Substitutions in a minibinder against a DUF35 domain-containing protein

The target was a DUF35 domain-containing protein from a Deltaproteobacteria bacterium.

Target sequence: MTGDRPEGDEPPAPEPVADRYYRGVISRVYYGSDSGTLRSEATGREYRFKFPFVEIVGPIPRVDGLREGMAVGFDLGWTSKGIRVTLIRVYD

Starting binder sequence: MSFEEAERILSSPLREIIRRLEELYREIRRLLGQDFDDYKMVMAFLRRFRELMREIREMEEEVDSEQIRMVERHFMAVSDLLEELVEKIRSR

The predicted pose of the binder on its target:
């Protein structure tokens, strides 16, 4: 056990804050397994996501609506395999 | 950890989150012991898990490292069972 909060060292969301998500960029998408990675813009740390453990909120709420380079909001959570992305918010 | 130790260490909101995690754990274990095919129930469990994680995030200054370790352990245990549920649904 790490003893750290699930977000680790992530700073609070930057202003203006219409929501409470961290900010990141999709770095890889593996469409065949509905999974991928994103990178925090604040810390540069990379986190894994996988449907249906991750919830995707946006115009296309599925992994096949995500693209590398897409700016997103995200949340994190503890799992037995480490800290993982629990939510991805697509703004556009 | 004994109940009295949890009461002495955890704030009231954190004790309630742990109670909800333990309830969720028992519900998932019960489902895993059955022959099930209930995608909507698995998704509901995942939503409850994510909601609890968000509530922890919102308890910014009330959570120290000792409290985090107890809560993290419960989240990890639930995530293990959730992954097992997800794998069972996918394999059917």
């Amino acid at each position: 056990m790490t003893g750290d909060r699930p977000e680790g060292d992530e700073p609070p969301a930057p202003e203006p804050v219409a929501d409470r998500y961290y900010r990141g960029v999709i770095s890889r998408v593996y469409y065949g397994s509905d999974s991928g990675t994103l990178r925090s813009e604040a810390t540069g740390r990379e986190y894994r996501f996988k449907f249906p453990f991750v919830e995707i909120v946006g115009p296309i709420p599925r992994v096949d609506g995500l693209r590398e380079g897409m700016a997103v909001g995200f949340d994190l959570g503890w799992t037995s395999k480490g800290i993982r992305v629990t939510l991805i918010r697509v703004y556009d | 950890m004994s109940f009295e130790e949890a009461e002495r260490i955890l704030s009231s909101p954190l004790r309630e989150i742990i109670r909800r995690l333990e309830e969720l754990y028992r519900e998932i274990r019960r489902l895993l012991g059955q022959d099930f095919d209930d995608y909507k129930m698995v998704m509901a469990f995942l939503r409850r898990f994510r909601e609890l994680m968000r509530e922890i995030r919102e308890m910014e200054e009330e959570v120290d490292s000792e409290q985090i370790r107890m809560v993290e352990r419960h989240f990890m245990a639930v995530s293990d069972l959730l992954e097992e549920l997800v794998e069972k649904i996918r394999s059917r």

All structures and outcomes described here were computed, and none was verified by experiment.

Round 1. The predicted binding outcome for arginine 50 to glutamate, with the starting binder as the template for comparison, was a large loss. From binder helix 3, Arg50 had hydrogen-bonded to the backbone of target Pro52, Phe53 and Thr86 and formed a salt bridge with target Glu55. The variant could not be placed reliably. Glutamate cannot donate those bonds and would probably repel Glu55.

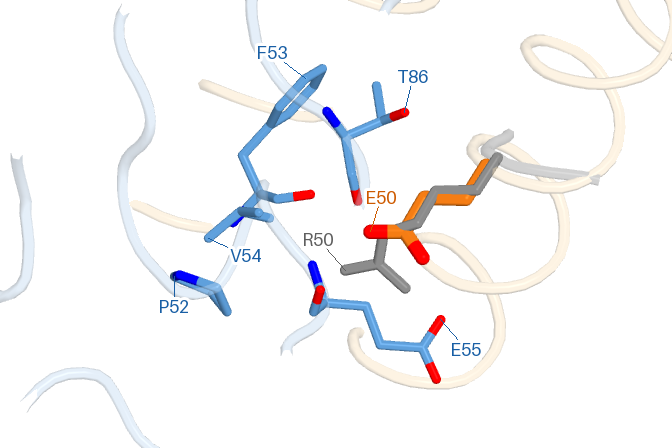
Arginine 50 to glutamate, laid onto the earlier pose, with the old side chain gray, the new one orange and target Pro52, Phe53, Glu55 and Thr86 blue. Only one of the repeated predictions is pictured each time, with dashes for its possible hydrogen bonds; the text counts only contacts that most of the models share.

Round 2. Glutamate 72 to alanine appeared, in the model, to improve binding. On binder helix 4, Glu72 had touched target Met1 and Trp78 and hydrogen-bonded to target Thr2 and Gly3. Alanine kept only the Trp78 contact, and binder Met76 now reached that ring too. A small nonpolar group probably suited the tryptophan better than a carboxylate did. This variant became the template.

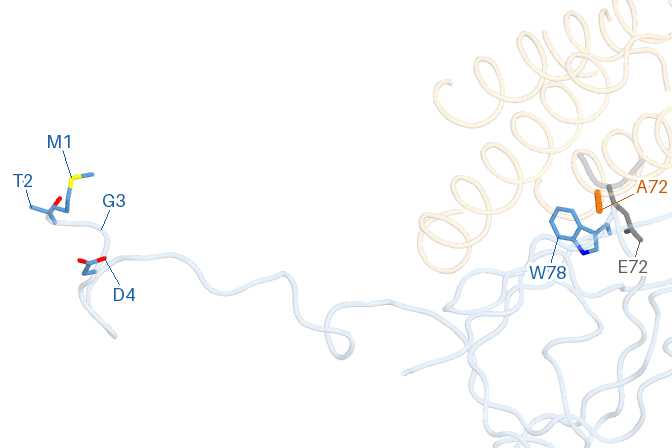
Glutamate 72 to alanine, with target Met1, Thr2, Gly3 and Trp78.

Round 3. The computed outcome of aspartate 80 to serine for engagement of the target was a loss. Asp80, on binder helix 4, had hydrogen-bonded to target Ser80, which the shorter replacement only grazed. Binder Glu83 took up a bond to that residue, but binder Phe49 left target Phe53 and binder Met76 left target Trp78. The cost may have come from these indirect changes.

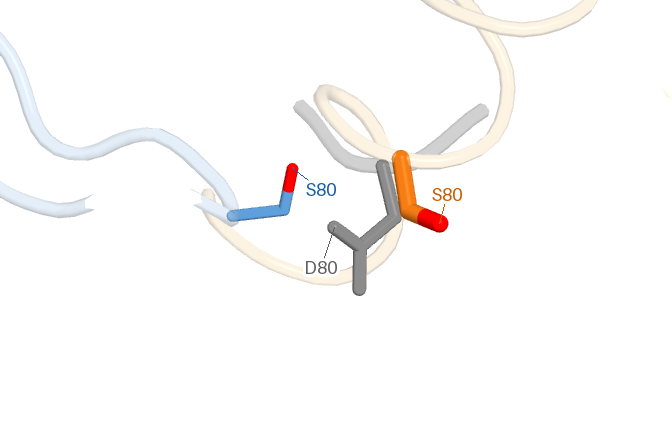
Aspartate 80 to serine, beside target Ser80.

Round 4. Incorporating arginine 50 to serine and alanine 72 to leucine was predicted to reduce affinity sharply. No dependable binding arrangement emerged. Serine was probably too short to reproduce the bonds of binder Arg50 to the target backbone, and leucine added bulk where Ala72 had met target Trp78. Their separate effects could not be distinguished.

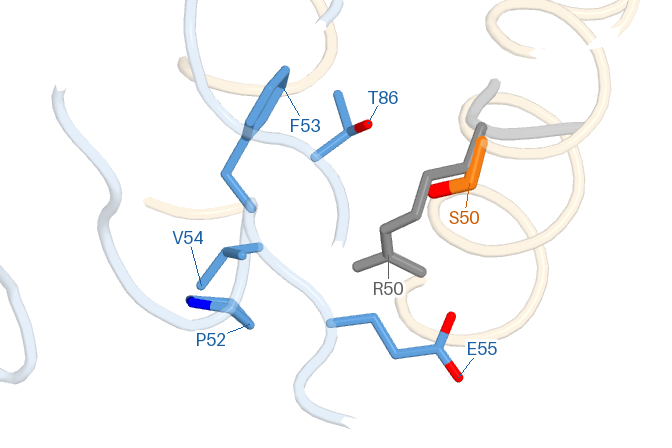
Arginine 50 to serine, laid onto the earlier pose, with target Pro52, Phe53, Glu55 and Thr86.

Round 5. The modelled interaction of the variant with methionine 53 to glycine and glutamate 83 to aspartate lost much strength against the template. Binder Met53 had rested against target Gly77 and Trp78, while binder Glu83 had paired with target Lys81. The variant's position was uncertain. Glycine removes the side chain and tends to destabilize helices, and aspartate shortens the reach of the charge, so either could have contributed.

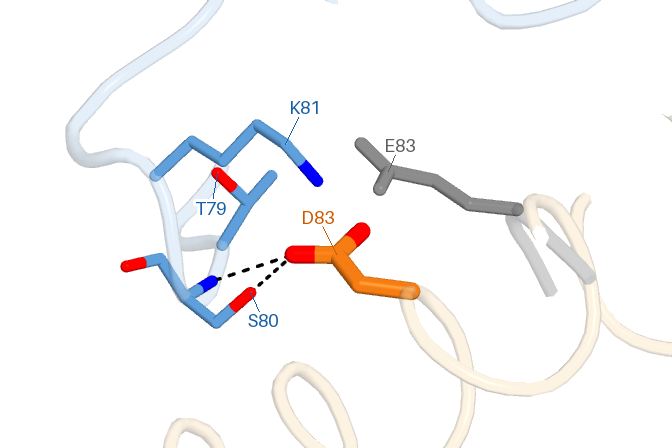
Glutamate 83 to aspartate, with target Thr79, Ser80 and Lys81.

Round 6. The predicted binding outcome for alanine 72 to tryptophan was a large loss relative to the template. Binder Ala72 had lain directly against target Trp78, and with tryptophan in its place no credible complex was obtained. The space that accommodated a methyl group probably could not accept a double ring.

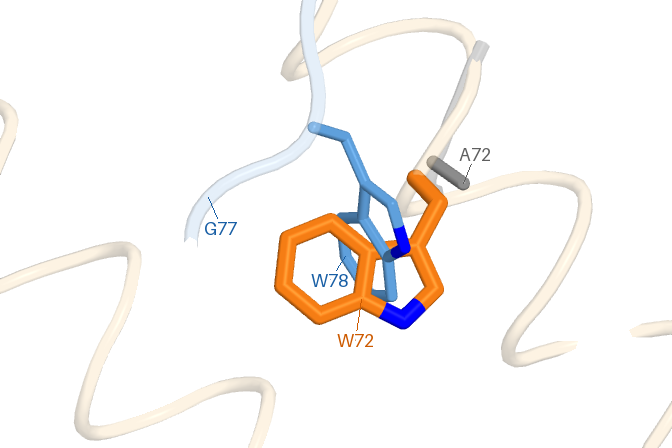
Alanine 72 to tryptophan, laid onto the earlier pose, with target Gly77 and Trp78.

Round 7. Glutamate 83 to alanine with arginine 90 to lysine appeared, in the model, to impair binding severely. On binder helix 4, Glu83 had formed a salt bridge with target Lys81, and Arg90 had bonded to the backbone of target Phe51 despite the nearby positive charge of target Lys50. The variant found no well-defined placement. Alanine cannot form a salt bridge and lysine offers fewer hydrogen-bonding options than arginine, but neither substitution was tested alone.

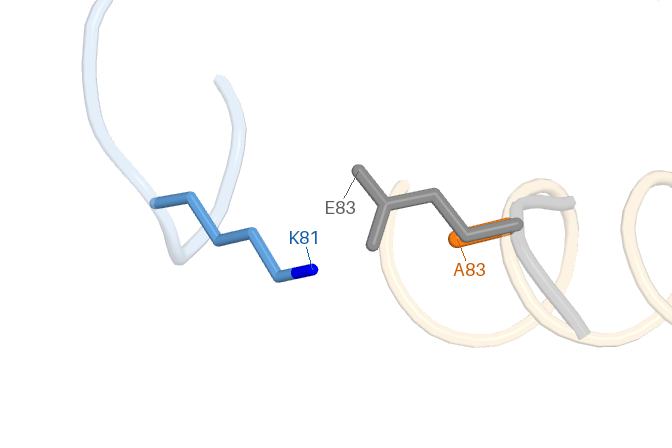
Glutamate 83 to alanine, laid onto the earlier pose, with target Lys81.

Round 8. The computed outcome of phenylalanine 49 to tyrosine and arginine 54 to methionine, both on binder helix 3, was a loss. Phe49 had contacted target Phe53, whereas tyrosine met target Gly77 and bonded to the backbone of target Trp78. Methionine gave up the salt bridge of Arg54 and merely brushed its partner, target Asp75. Binder Arg50 also lost its bonds to target Pro52 and Phe53. The new contacts apparently did not repay these losses.

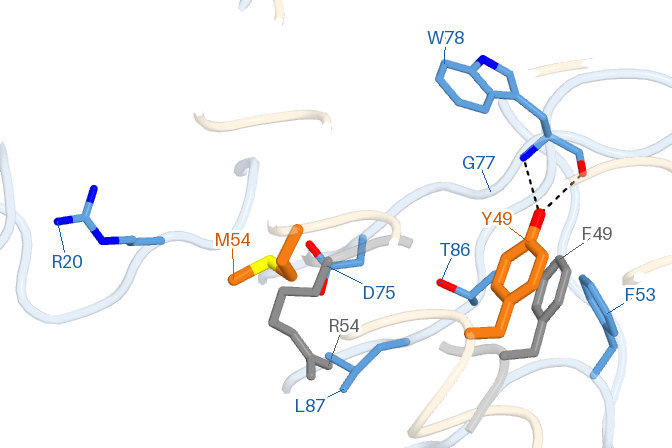
Phenylalanine 49 to tyrosine and arginine 54 to methionine, with target Phe53, Asp75, Gly77 and Trp78.

Round 9. Incorporating phenylalanine 75 to histidine was predicted to reduce affinity greatly. Phe75, on binder helix 4, had leaned against target Trp78. Histidine kept that contact, reached target Gly77 and bonded to the Trp78 backbone. However, binder Leu46, Phe49 and Arg50 each lost a contact with the target's Pro52–Phe53 loop. The smaller, more polar ring may have gained its bond at the expense of the wider fit.

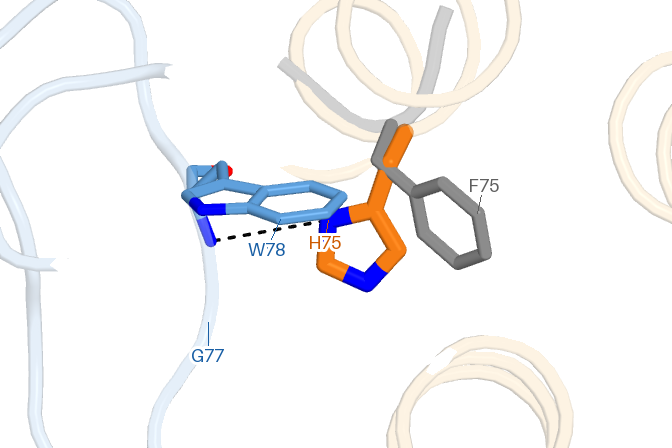
Phenylalanine 75 to histidine, with the old binder laid onto the new pose beside target Gly77 and Trp78.

Round 10. The modelled interaction of the arginine 50 to threonine variant was far weaker than that of the template. As with glutamate, its location on the target remained unresolved. Threonine carries no opposing charge, which suggested that repulsion was not the whole explanation in round 1. The reach and hydrogen-bond donors of binder Arg50 probably mattered in themselves.

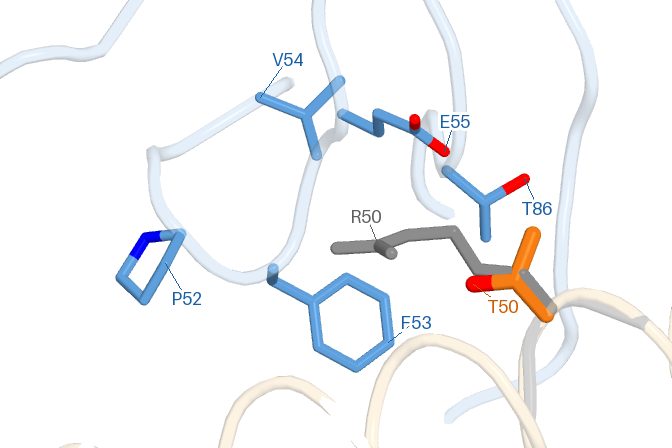
Arginine 50 to threonine, laid onto the earlier pose, with target Pro52, Phe53, Glu55 and Thr86.

Round 11. The predicted binding outcome for arginine 57 to glutamate was a large loss against the template. Arg57, on binder helix 3, had bonded to the backbone of target Arg20, lain against target Tyr22 and paired with target Asp75. The variant could not be positioned with confidence. Reversing the charge probably turned the attraction to Asp75 into repulsion.

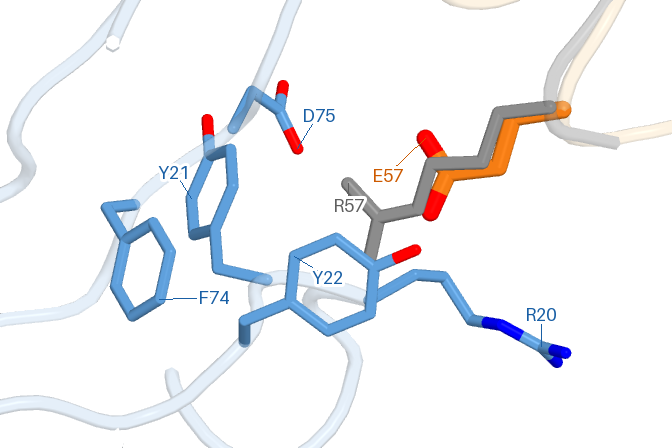
Arginine 57 to glutamate, laid onto the earlier pose, with target Arg20, Tyr22 and Asp75.

Round 12. Arginine 54 to glutamine with valine 86 to alanine appeared, by computation, to impair binding substantially. Binder Arg54 had supplied a salt bridge to target Asp75, and Val86, on binder helix 4, had touched target Pro52. No reliable complex resulted. Removing a charge at one site and nonpolar surface at another could each have been costly.

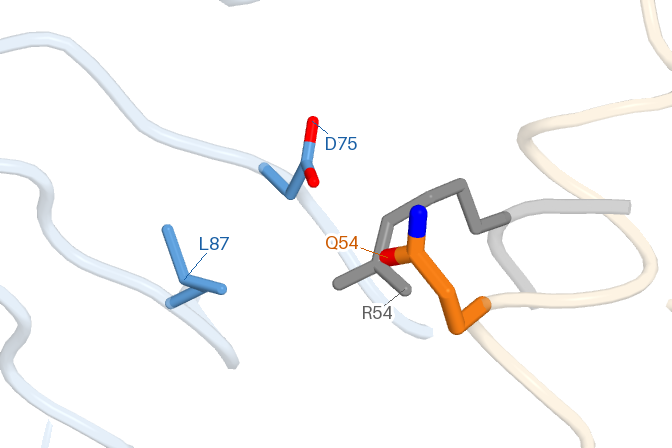
Arginine 54 to glutamine, with target Asp75 and Leu87.

Round 13. The computed outcome of alanine 72 to valine and glutamate 83 to arginine was a large loss. Valine still touched target Trp78, but binder Ile68 no longer did. Arginine contacted target Phe53 and Lys81, without the salt bridge that glutamate had made to Lys81. Crowding at the tryptophan and the meeting of two positive charges were both plausible causes.

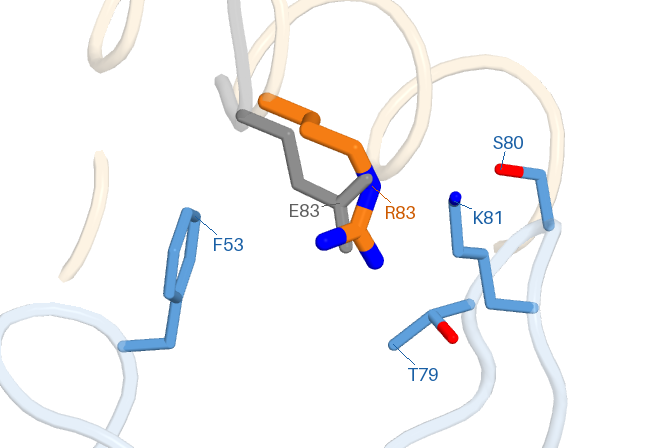
Glutamate 83 to arginine, with target Phe53, Ser80 and Lys81.

Round 14. Incorporating methionine 53 to glutamine and serine 79 to histidine was predicted to boost affinity. Glutamine retained the contacts with target Gly77 and Trp78, added target Thr86, and bonded to the Trp78 backbone through both its side chain and its main chain. On binder helix 4, position 79 exchanged target Thr79 for Phe53. The binder shifted, and its Arg57 left target Arg20 and Asp75 to bond with target Gly8 and Tyr22. An amide that satisfied a strand's backbone and a ring that met Phe53 may both have helped. The pair entered the template together.

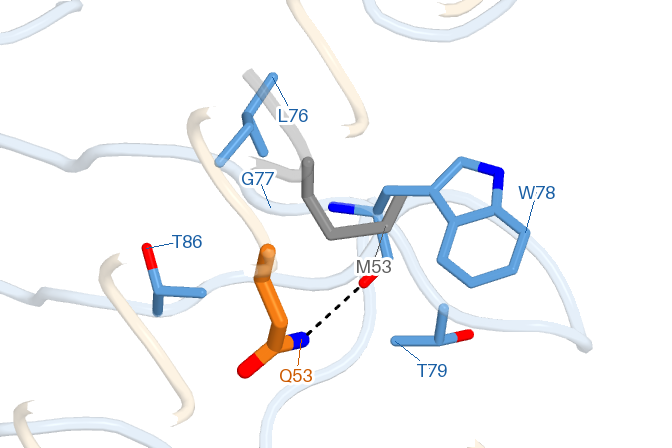
Methionine 53 to glutamine, with target Gly77, Trp78 and Thr86.

Round 15. The modelled interaction of the tyrosine 39 to tryptophan variant lost considerable strength against the new template. Tyr39, on binder helix 3, had made no persistent contact, whereas tryptophan reached target Phe51 and Pro52. Meanwhile, binder Phe49 left target Phe53, binder Gln53 lost its main-chain bond to target Trp78, and binder Arg57 released target Gly8. The added contact at the periphery seemed to disturb the center.

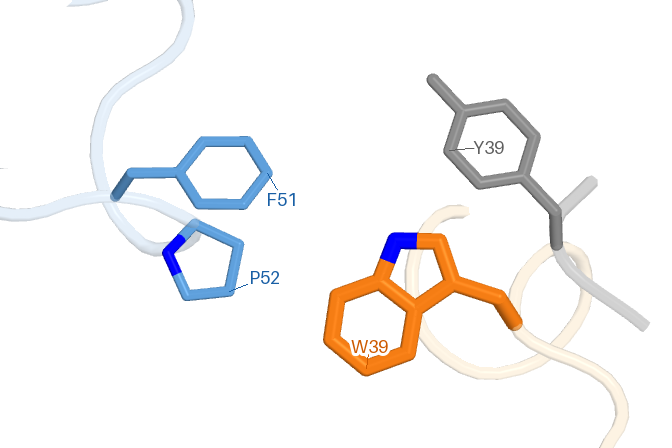
Tyrosine 39 to tryptophan, with target Phe51 and Pro52.

Round 16. The predicted binding outcome for phenylalanine 49 to tryptophan and arginine 57 to tyrosine was a loss relative to the template. Tryptophan met target Thr79 and Thr86 instead of Phe53. Tyrosine gave up the bonds to target Gly8 and Tyr22, and position 57 bonded to target Arg20 and Leu76 instead. The binder moved, and its Gln53 lost packing against target Trp78 and Thr86. Either new ring might have caused the displacement.

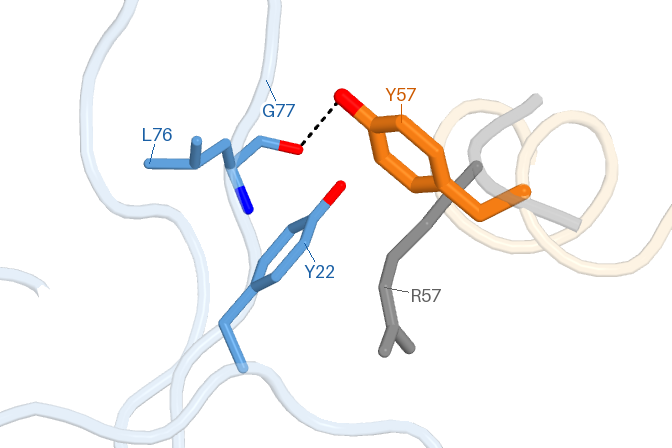
Arginine 57 to tyrosine, with the old binder laid onto the new pose beside target Tyr22, Leu76 and Gly77.

Round 17. Arginine 50 to isoleucine appeared, in the model, to impair binding markedly. Isoleucine kept the contact with target Thr86 but neither reached target Glu55 nor bonded to the backbone of target Pro52 and Phe53. The pose changed, and binder Gln53 lost its main-chain bond to target Trp78. Nonpolar contact apparently could not replace the arginine's hydrogen bonds.

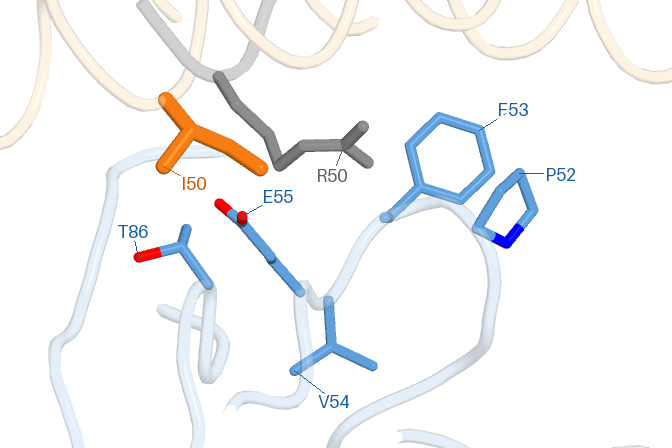
Arginine 50 to isoleucine, with target Pro52, Phe53, Glu55 and Thr86.

Round 18. The computed outcome of aspartate 80 to isoleucine and lysine 88 to valine was a large loss. Neither position on binder helix 4 had lasting contact with the target before or after, and only the bond from binder Arg57 to target Gly8 disappeared. The contacts did not explain so large an effect.

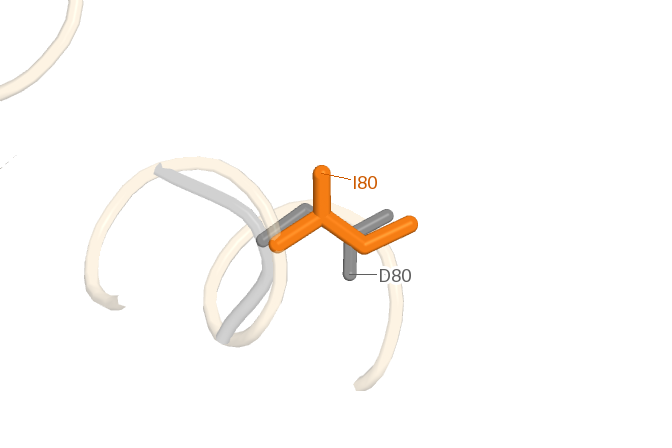
Aspartate 80 to isoleucine, with no target residue near enough to draw.

Round 19. Incorporating glutamine 53 to methionine and glutamate 83 to aspartate was predicted to reduce affinity steeply. Methionine still touched target Gly77 and Trp78, but both bonds to the Trp78 backbone vanished. Aspartate kept the contact with target Phe53 and gained a salt bridge to target Lys81. The binder shifted, drawing its Arg57 away from target Gly8, Leu76 and Ile83. This was consistent with an anchoring role for Gln53, although the second substitution prevented a firm assignment.

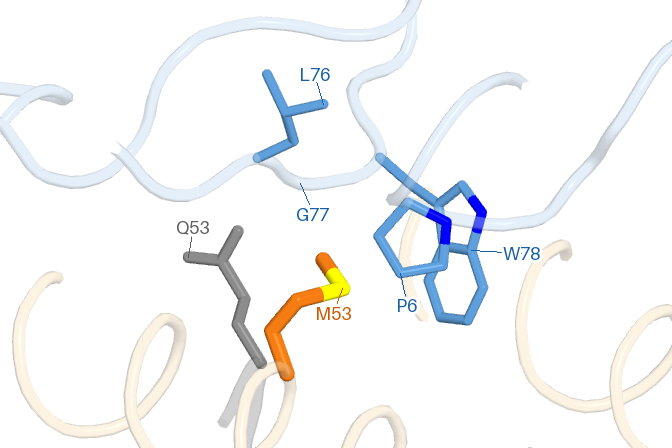
Glutamine 53 to methionine, with the old binder laid onto the new pose beside target Leu76, Gly77 and Trp78.

The best design was the template from round 14, combining glutamate 72 to alanine, methionine 53 to glutamine and serine 79 to histidine. Its interface was modelled with confidence, and its predicted binding far exceeded that of the starting binder.

Final binder sequence: MSFEEAERILSSPLREIIRRLEELYREIRRLLGQDFDDYKMVMAFLRRFRELQREIREMEEEVDSEQIRMVARHFMAVHDLLEELVEKIRSR

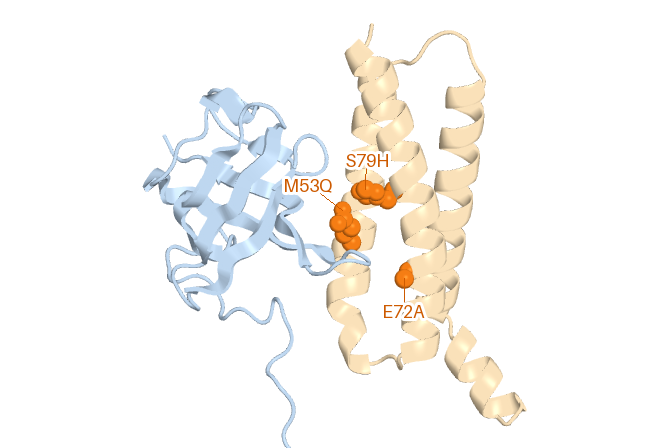
The final complex, with the target pale blue, the binder pale orange and the side chains that differ from the start as orange spheres.

The predictions favored a binder that enclosed two largely nonpolar features of the target. Target Trp78 was surrounded by binder Ile56, Glu60, Ile68, Val71, Ala72 and Phe75, with a small side chain preferred at 72 and phenylalanine preferred over histidine at 75. The target's Pro52–Phe53 loop was covered by binder Leu46, Phe49, His79, Leu82, Glu83 and Val86.

They also favored long polar side chains that could reach the target's backbone and acidic groups. Binder Arg50, bonded to that same loop, had the clearest support, since every replacement fared far worse. Binder Arg57 bonded to target Gly8 and Tyr22 and did not tolerate charge reversal. Binder Gln53 bonded to target Trp78, while binder Arg54 and Arg90 paired with target Asp75 and Asp34, although these three positions were only changed alongside others.

The predictions argued against acidic residues at binder positions 50 and 57, bulk at 72 and tryptophan at 39, and they favored retaining Asp80 for reasons that remained unclear. New contacts were generally unhelpful when they displaced the hold on the target's Pro52–Phe53 loop or Trp78.